Designing a nanobody against Moraxella LolB

The target is the outer-membrane lipoprotein LolB from Moraxella: MKFTRPLILALVATGSLTACQTLPKTAPVINEQTYDDVLRFAITGKIGITTNTANGKQAGSAFYNWGQEDERFAIDLTGAFGMGATQIRYDGQQATLTNDKGEIQADSPEALLQKATGWHAPISHLPHWIVGKTAQGDTDSQQDEQGRLTQSTNDDWTASFEYPKNSPRPSRLVIHHTDGHHVVMTIVYPN

The starting nanobody, numbered sequentially rather than by an antibody scheme, is: QVQLQESGGGLVQAGGSLRLSCTTSGFTSNPYINSWFRQAPGEEREFVGAIFPSGGRTDYADSVKGRFTISRDNAKNTFYLQMNSLKTEDTAVYYCARFVRDSDGNWKNVWGQGTQVTVSS

Co-folded model of the target and the binder:
């Protein structure tokens, strides 16, 4: 499969060099948690990416439907990325990206991302951030007065979490990579 | 196996309104997403909007926001697309879909057959 820009898969894993907008108010309180509780959801939203490439900055956006079941997932992307409708699947053994130009396959979501975009990111941990939880290996985590995660870092990626009034789940993530990549996701939950 | 069927398509003048229905049959366990998509000739299939079965939360493509409204009637196993202030660029085949987890745990869309909407100037 060939596509003009691999921006879509980069959206899953990228962040920006923009530093946290606020100083930490407390030490990180991250502890070992079971991650199984946060891996079952269906969501929809919009994702926007600005990324740095050898040819300058690239930007794009898409609408997504995302279903997650443990490590297995399906993400359907549509919109103005300059690509056709794109389906991303992981069945626990094989990850695939399919659009109107063909299909690429890999042994893991991380390998698929690298094959499609050249980017390295621990994207198997992103579902935890989607539901407002830390992922294993997060550092520099911050919370608001209600105990909701407002910022967290994993490798070179830092996410800021925005919440509706009195919701325990974020409605928007802003994710920055130290190389200047910028990802914004809006998130609509069933309840 | 869930099945979906669209109805209510037709010809309408620009500025007019039309309401599409998607009738579903068969069982689907939560969570799932009900959606409308559209496809104009020679174009890619485009997301229009979505509604969740509980709570009635919705999401819309920017191109239709404020003009289109999705609603549901769970007692009739039906969800709807109300299209107002129609424009010629809204001309397309409209599909309803349900994004569901199948018995093997894999997520997929189940599609209706489509209904044509034509907006004349």

All structures and binding outcomes here are computed predictions, not laboratory measurements.

Problem: What happens when the nanobody receives I33F in CDR1 and W107Y in CDR3?

Solution: Predicted binding is weaker, so the starting design remains the current lead. Originally, I33 rests against target A42, I43 and N65, and W107 against target A42, G67 and A74. The mutant cannot be placed reliably. Phenylalanine may crowd its site, or tyrosine may cover too little, but their effects cannot be separated here.

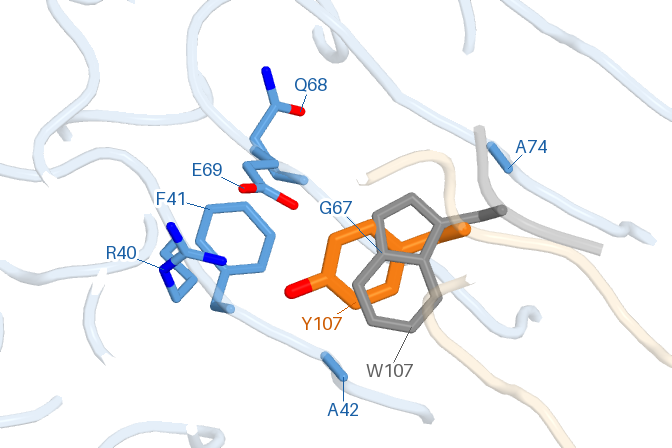
W107Y near target A42, G67 and A74, with the old side chain gray, the new one orange and target residues blue. Dashes in these pictures mark polar contacts in a single prediction; a bond that most other predictions lack is treated as absent in the text.

Problem: How do the CDR3 edits R101L and N109T fare together?

Solution: Predicted affinity increases greatly, and this mutant becomes the current lead. R101 forms a salt bridge with target E69 but lies near the positive target R72. Leucine only grazes target R40 and E69, and may relieve that repulsion. T109 keeps the hydrogen bond to target D76. Elsewhere, binder N30, G105 and W107 gain hydrogen bonds to target R40, R72 and G67 respectively, while binder P31 leaves target A42. Neither edit alone can be credited.

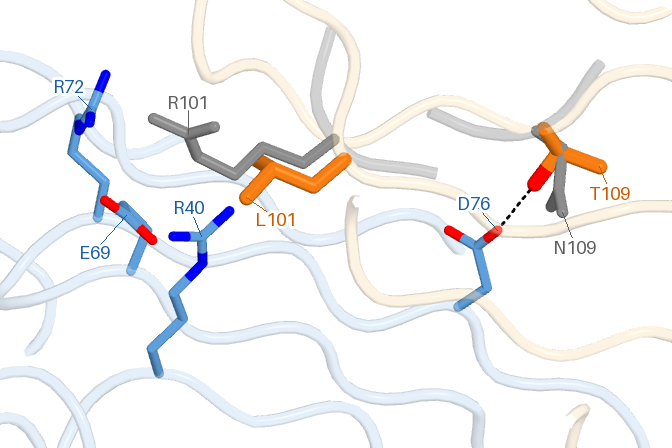
R101L and N109T with target R40, E69, R72 and D76.

Problem: What does L101V do in CDR3?

Solution: Computed binding goes down sharply, and leucine stays. Its light contact with target R40 and E69 hardly explains why the valine mutant has no dependable placement. Perhaps branching close to the backbone disturbs the loop.

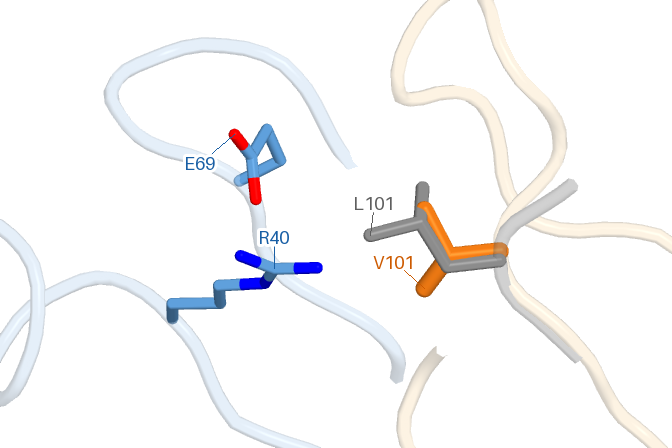
L101V laid onto the earlier pose, beside target R40 and E69.

Problem: What follows from I33L in CDR1?

Solution: Predicted binding is much weaker, so I33 is kept. Isoleucine fits against the target's strand residues A42, I43 and N65, whereas leucine leaves the complex uncertain. The two are equal in size, which suggests that shape matters here.

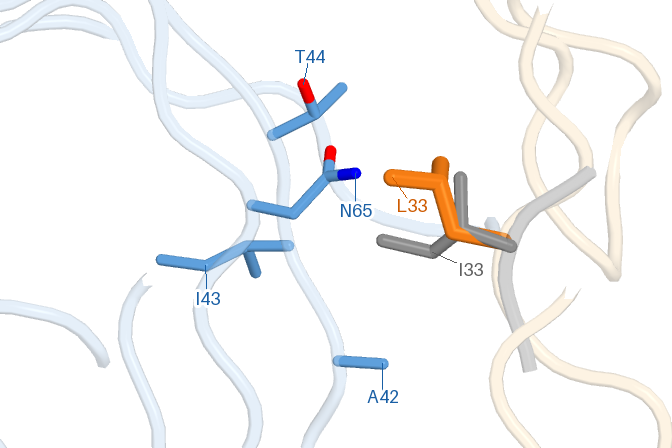
I33L overlaid on the earlier pose, with target A42, I43 and N65.

Problem: How does the design respond to P53G in CDR2?

Solution: Computed binding goes up, and G53 joins the current lead. Neither residue touches the target consistently, and the hydrogen bonds from binder N30 to target R40 and binder W107 to target G67 disappear, so contacts do not explain the gain. Glycine may let the loop adopt a shape that proline restricts.

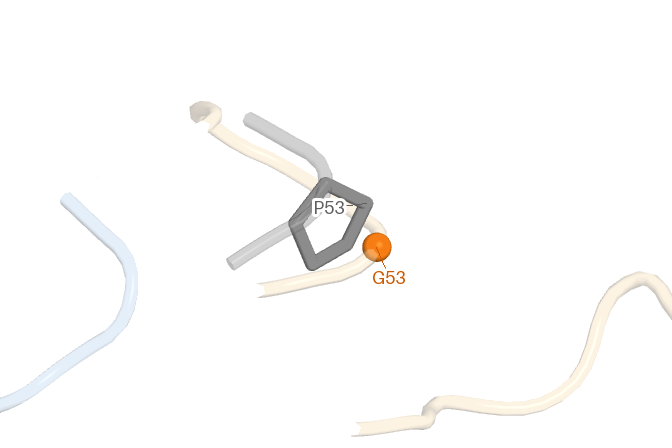
P53G, with no target residue close enough to draw.

Problem: What is the effect of F52Y in CDR2?

Solution: Predicted affinity decreases steeply, and F52 is retained. Its ring lies against target I43, T44, V188, Y189 and P190, while the mutant has no convincing pose. This largely nonpolar patch may offer the added hydroxyl neither room nor a partner.

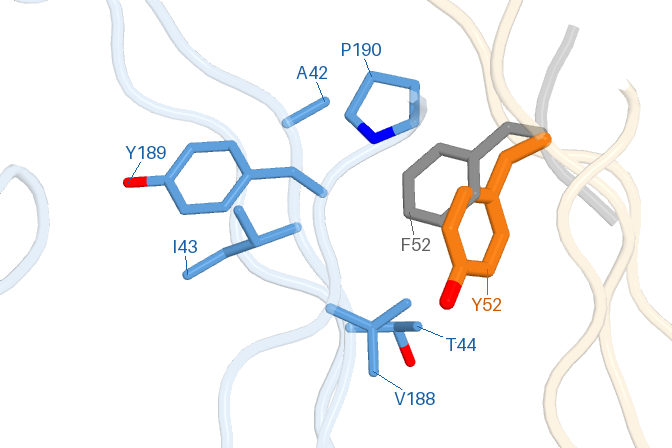
F52Y on the earlier pose, among target I43, T44, V188, Y189 and P190.

Problem: How does S35K, in CDR1, compare with the current lead?

Solution: Its predicted binding is far weaker, and the edit is dropped. Serine just brushes target N65, and with lysine the arrangement is unresolved. A long, charged side chain is probably hard to accommodate here.

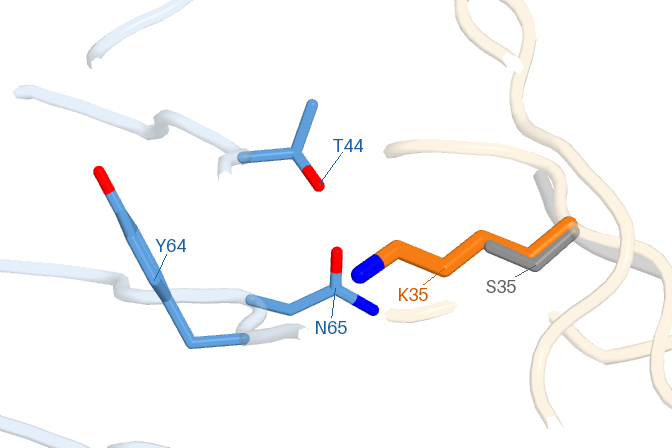
S35K superimposed on the earlier pose, near target T44, Y64 and N65.

Problem: What comes of G53R in CDR2?

Solution: Computed binding goes down a long way, so glycine stays. Arginine, like glycine, makes no lasting target contact, leaving the cause unclear. Glycine's advantage over both proline and arginine may reflect a need for flexibility or little bulk.

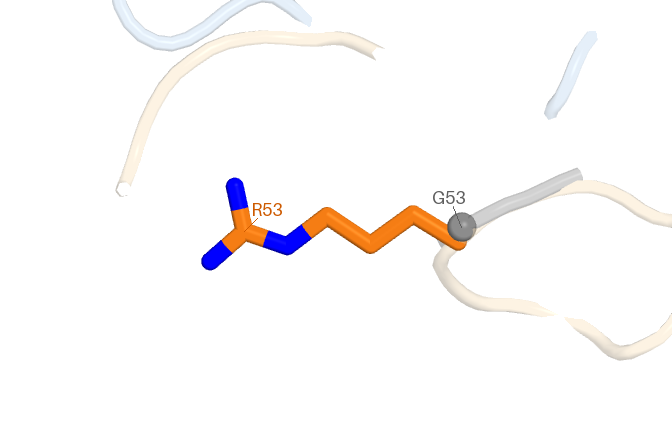
G53R with the old binder laid onto the new pose and no target residue near enough to show.

Problem: What does W107M do in CDR3?

Solution: A large decrease in predicted affinity keeps W107 in place. Tryptophan covers target A42, G67 and A74, but the methionine mutant finds no reliable position. These small residues plausibly form a flat surface that suits a broad ring better than a flexible chain.

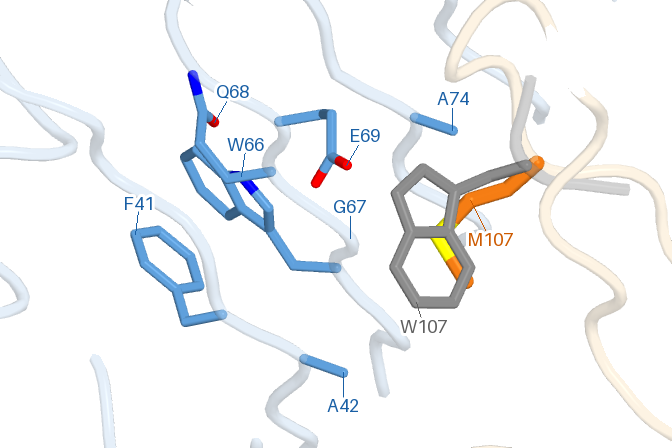
W107M laid onto the earlier pose, over target A42, G67 and A74.

Problem: What if F52M in CDR2 is paired with G105W in CDR3?

Solution: Predicted binding is much weaker, and neither edit is kept. In the current lead, F52 packs around target T44 and V188, and the backbone of G105 hydrogen-bonds to target R72. The mutant's contacts are uncertain. Losing the ring at 52, adding bulk at 105, or both could be responsible.

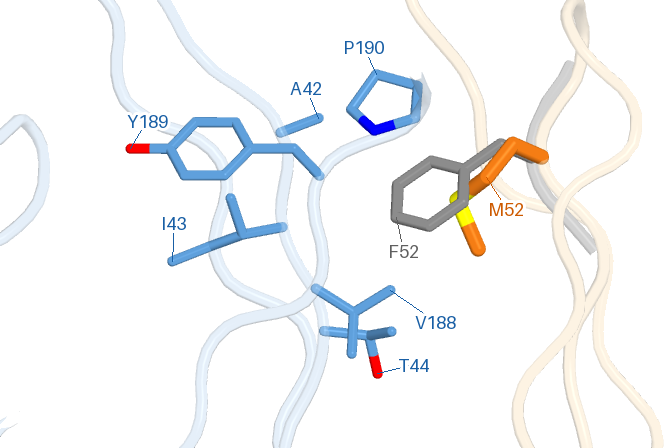
F52M on the earlier pose, with target I43, T44, V188 and P190.

Problem: How does R57N in CDR2 fare?

Solution: Predicted affinity increases, making this mutant the current lead. Arginine leans on target V188 and hydrogen-bonds to the backbone of target Y189. Asparagine keeps that bond and packs against target P190 and N191 instead. The backbones of binder G56 and N57 now hydrogen-bond to that of P190, although binder D59 loses its packing on target T44. The shorter side chain may let the loop settle against the target's C-terminal end.

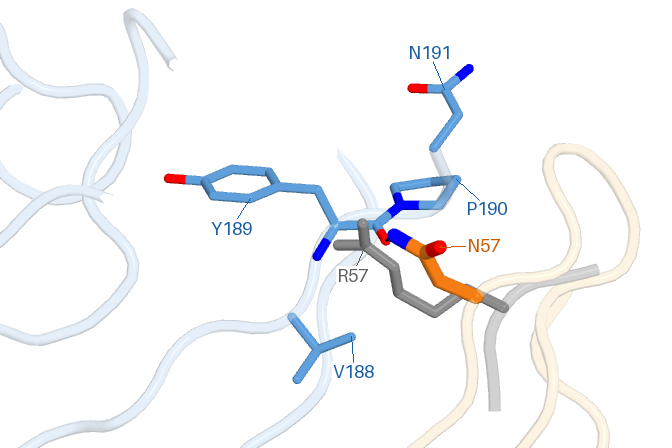
R57N beside target V188, Y189, P190 and N191.

Problem: What happens with T109S in CDR3?

Solution: Computed binding is essentially unchanged, and T109 stays. Both side chains hydrogen-bond to target D76, suggesting that threonine's methyl group adds little.

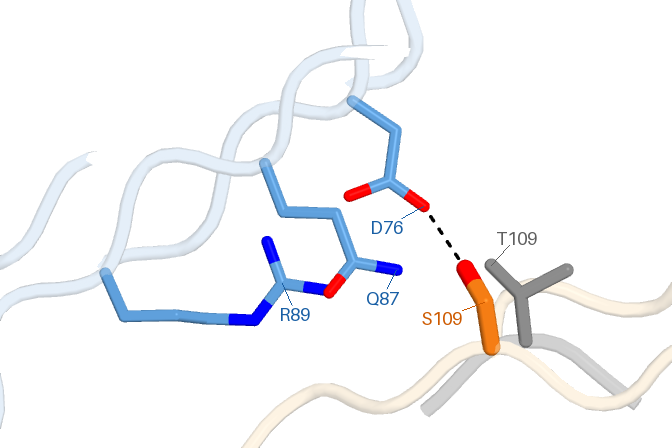
T109S with target D76, Q87 and R89.

Problem: What is the result of G55N in CDR2?

Solution: Predicted binding is far weaker, so G55 remains. Glycine skims target P190 and N191. Asparagine packs against P190 and hydrogen-bonds to its backbone, which also gains a bond from binder S54. However, binder G56 and N57 lose their backbone bonds to P190, and binder I33 loses target N65. The new contacts seem to cost the loop a more favorable arrangement.

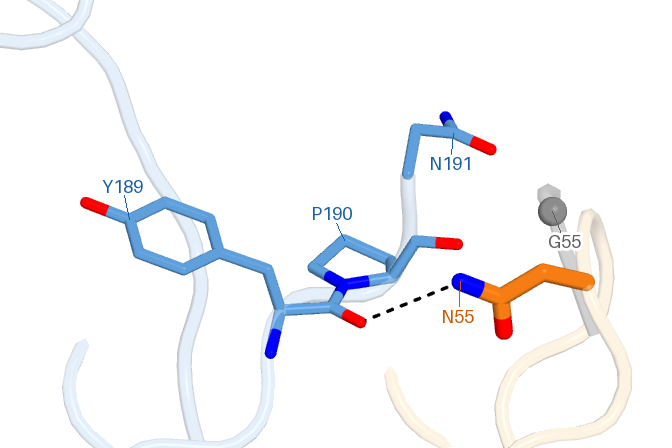
G55N next to target Y189, P190 and N191.

Problem: How does F99K in CDR3 affect the design?

Solution: Computed binding goes down markedly, and the edit is discarded. Phenylalanine spans target N65, W66, G67, A74 and D76, whereas lysine yields no trustworthy complex. Any attraction to the acidic D76 apparently cannot replace a ring lying across these strands.

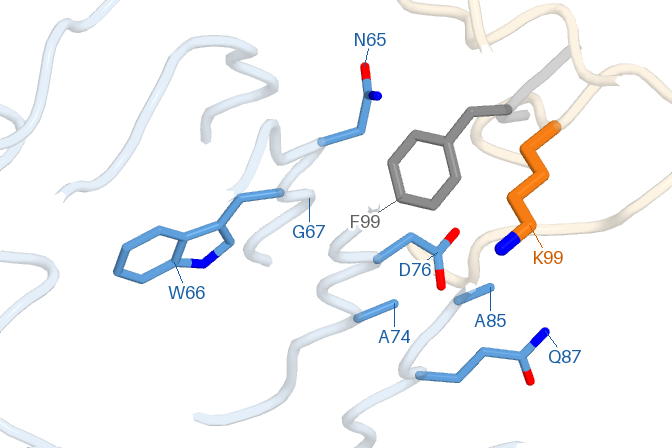
F99K among target N65, W66, G67, A74 and D76.

Problem: What follows from D59S in CDR2?

Solution: Predicted affinity holds about level, and the current lead keeps D59. Aspartate rests on target V188, while serine lightly meets target T44 and binder F52 gains contact with target A42. The negative charge appears dispensable.

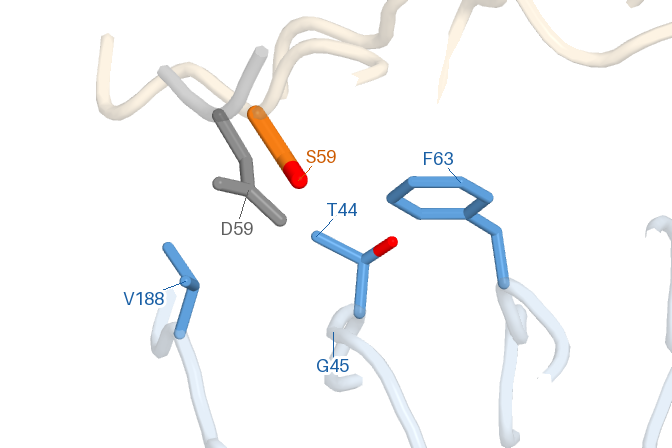
D59S near target T44, F63 and V188.

Problem: What does T109R do in CDR3?

Solution: Predicted affinity decreases greatly, so threonine is retained. T109 hydrogen-bonds to target D76, but the mutant cannot be positioned with confidence. Although arginine could in principle pair with aspartate, it may be too long for a site that accepts asparagine, threonine and serine.

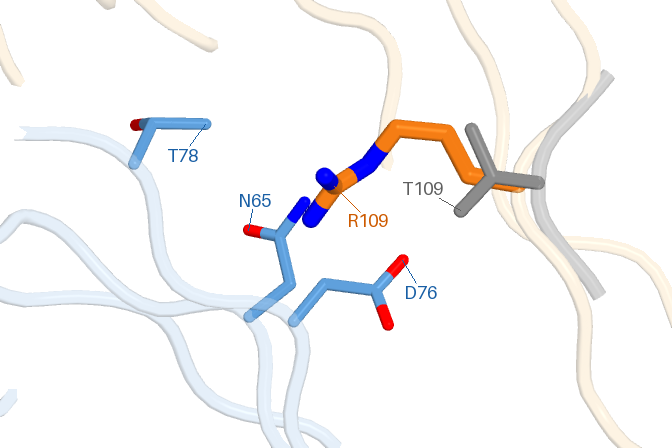
T109R overlaid on the earlier pose, with target N65, D76 and T78.

The best design overall carries P53G, R57N, R101L and N109T, with a confidently modelled interface and much stronger predicted binding than the start: QVQLQESGGGLVQAGGSLRLSCTTSGFTSNPYINSWFRQAPGEEREFVGAIFGSGGNTDYADSVKGRFTISRDNAKNTFYLQMNSLKTEDTAVYYCARFVLDSDGNWKTVWGQGTQVTVSS

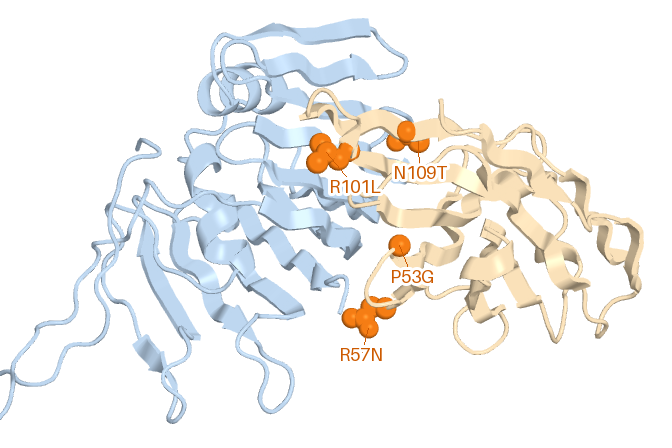
The final complex, with the target pale blue, the binder pale orange and side chains that differ from the start as orange spheres.

Against LolB, the predictions favor closely fitting hydrophobic side chains on the target's strands: binder I33 on A42, I43 and N65, binder F52 around T44 and V188, and binder F99 and W107 over G67 and A74. Framework F37 meets target T78, and framework F47 and A61 meet target F63, though no mutant tests them.

Around this core, the predictions favor glycine at binder positions 53 and 55, and asparagine at 57, with backbone hydrogen bonds to target P190. They also favor leucine at 101, beside target E69, together with threonine or serine at 109, facing target D76. Position 59 accepts aspartate or serine. They argue against long positive side chains at 35, 53, 99 and 109, against methionine at 107, and against even conservative-looking edits such as I33L, F52Y and L101V.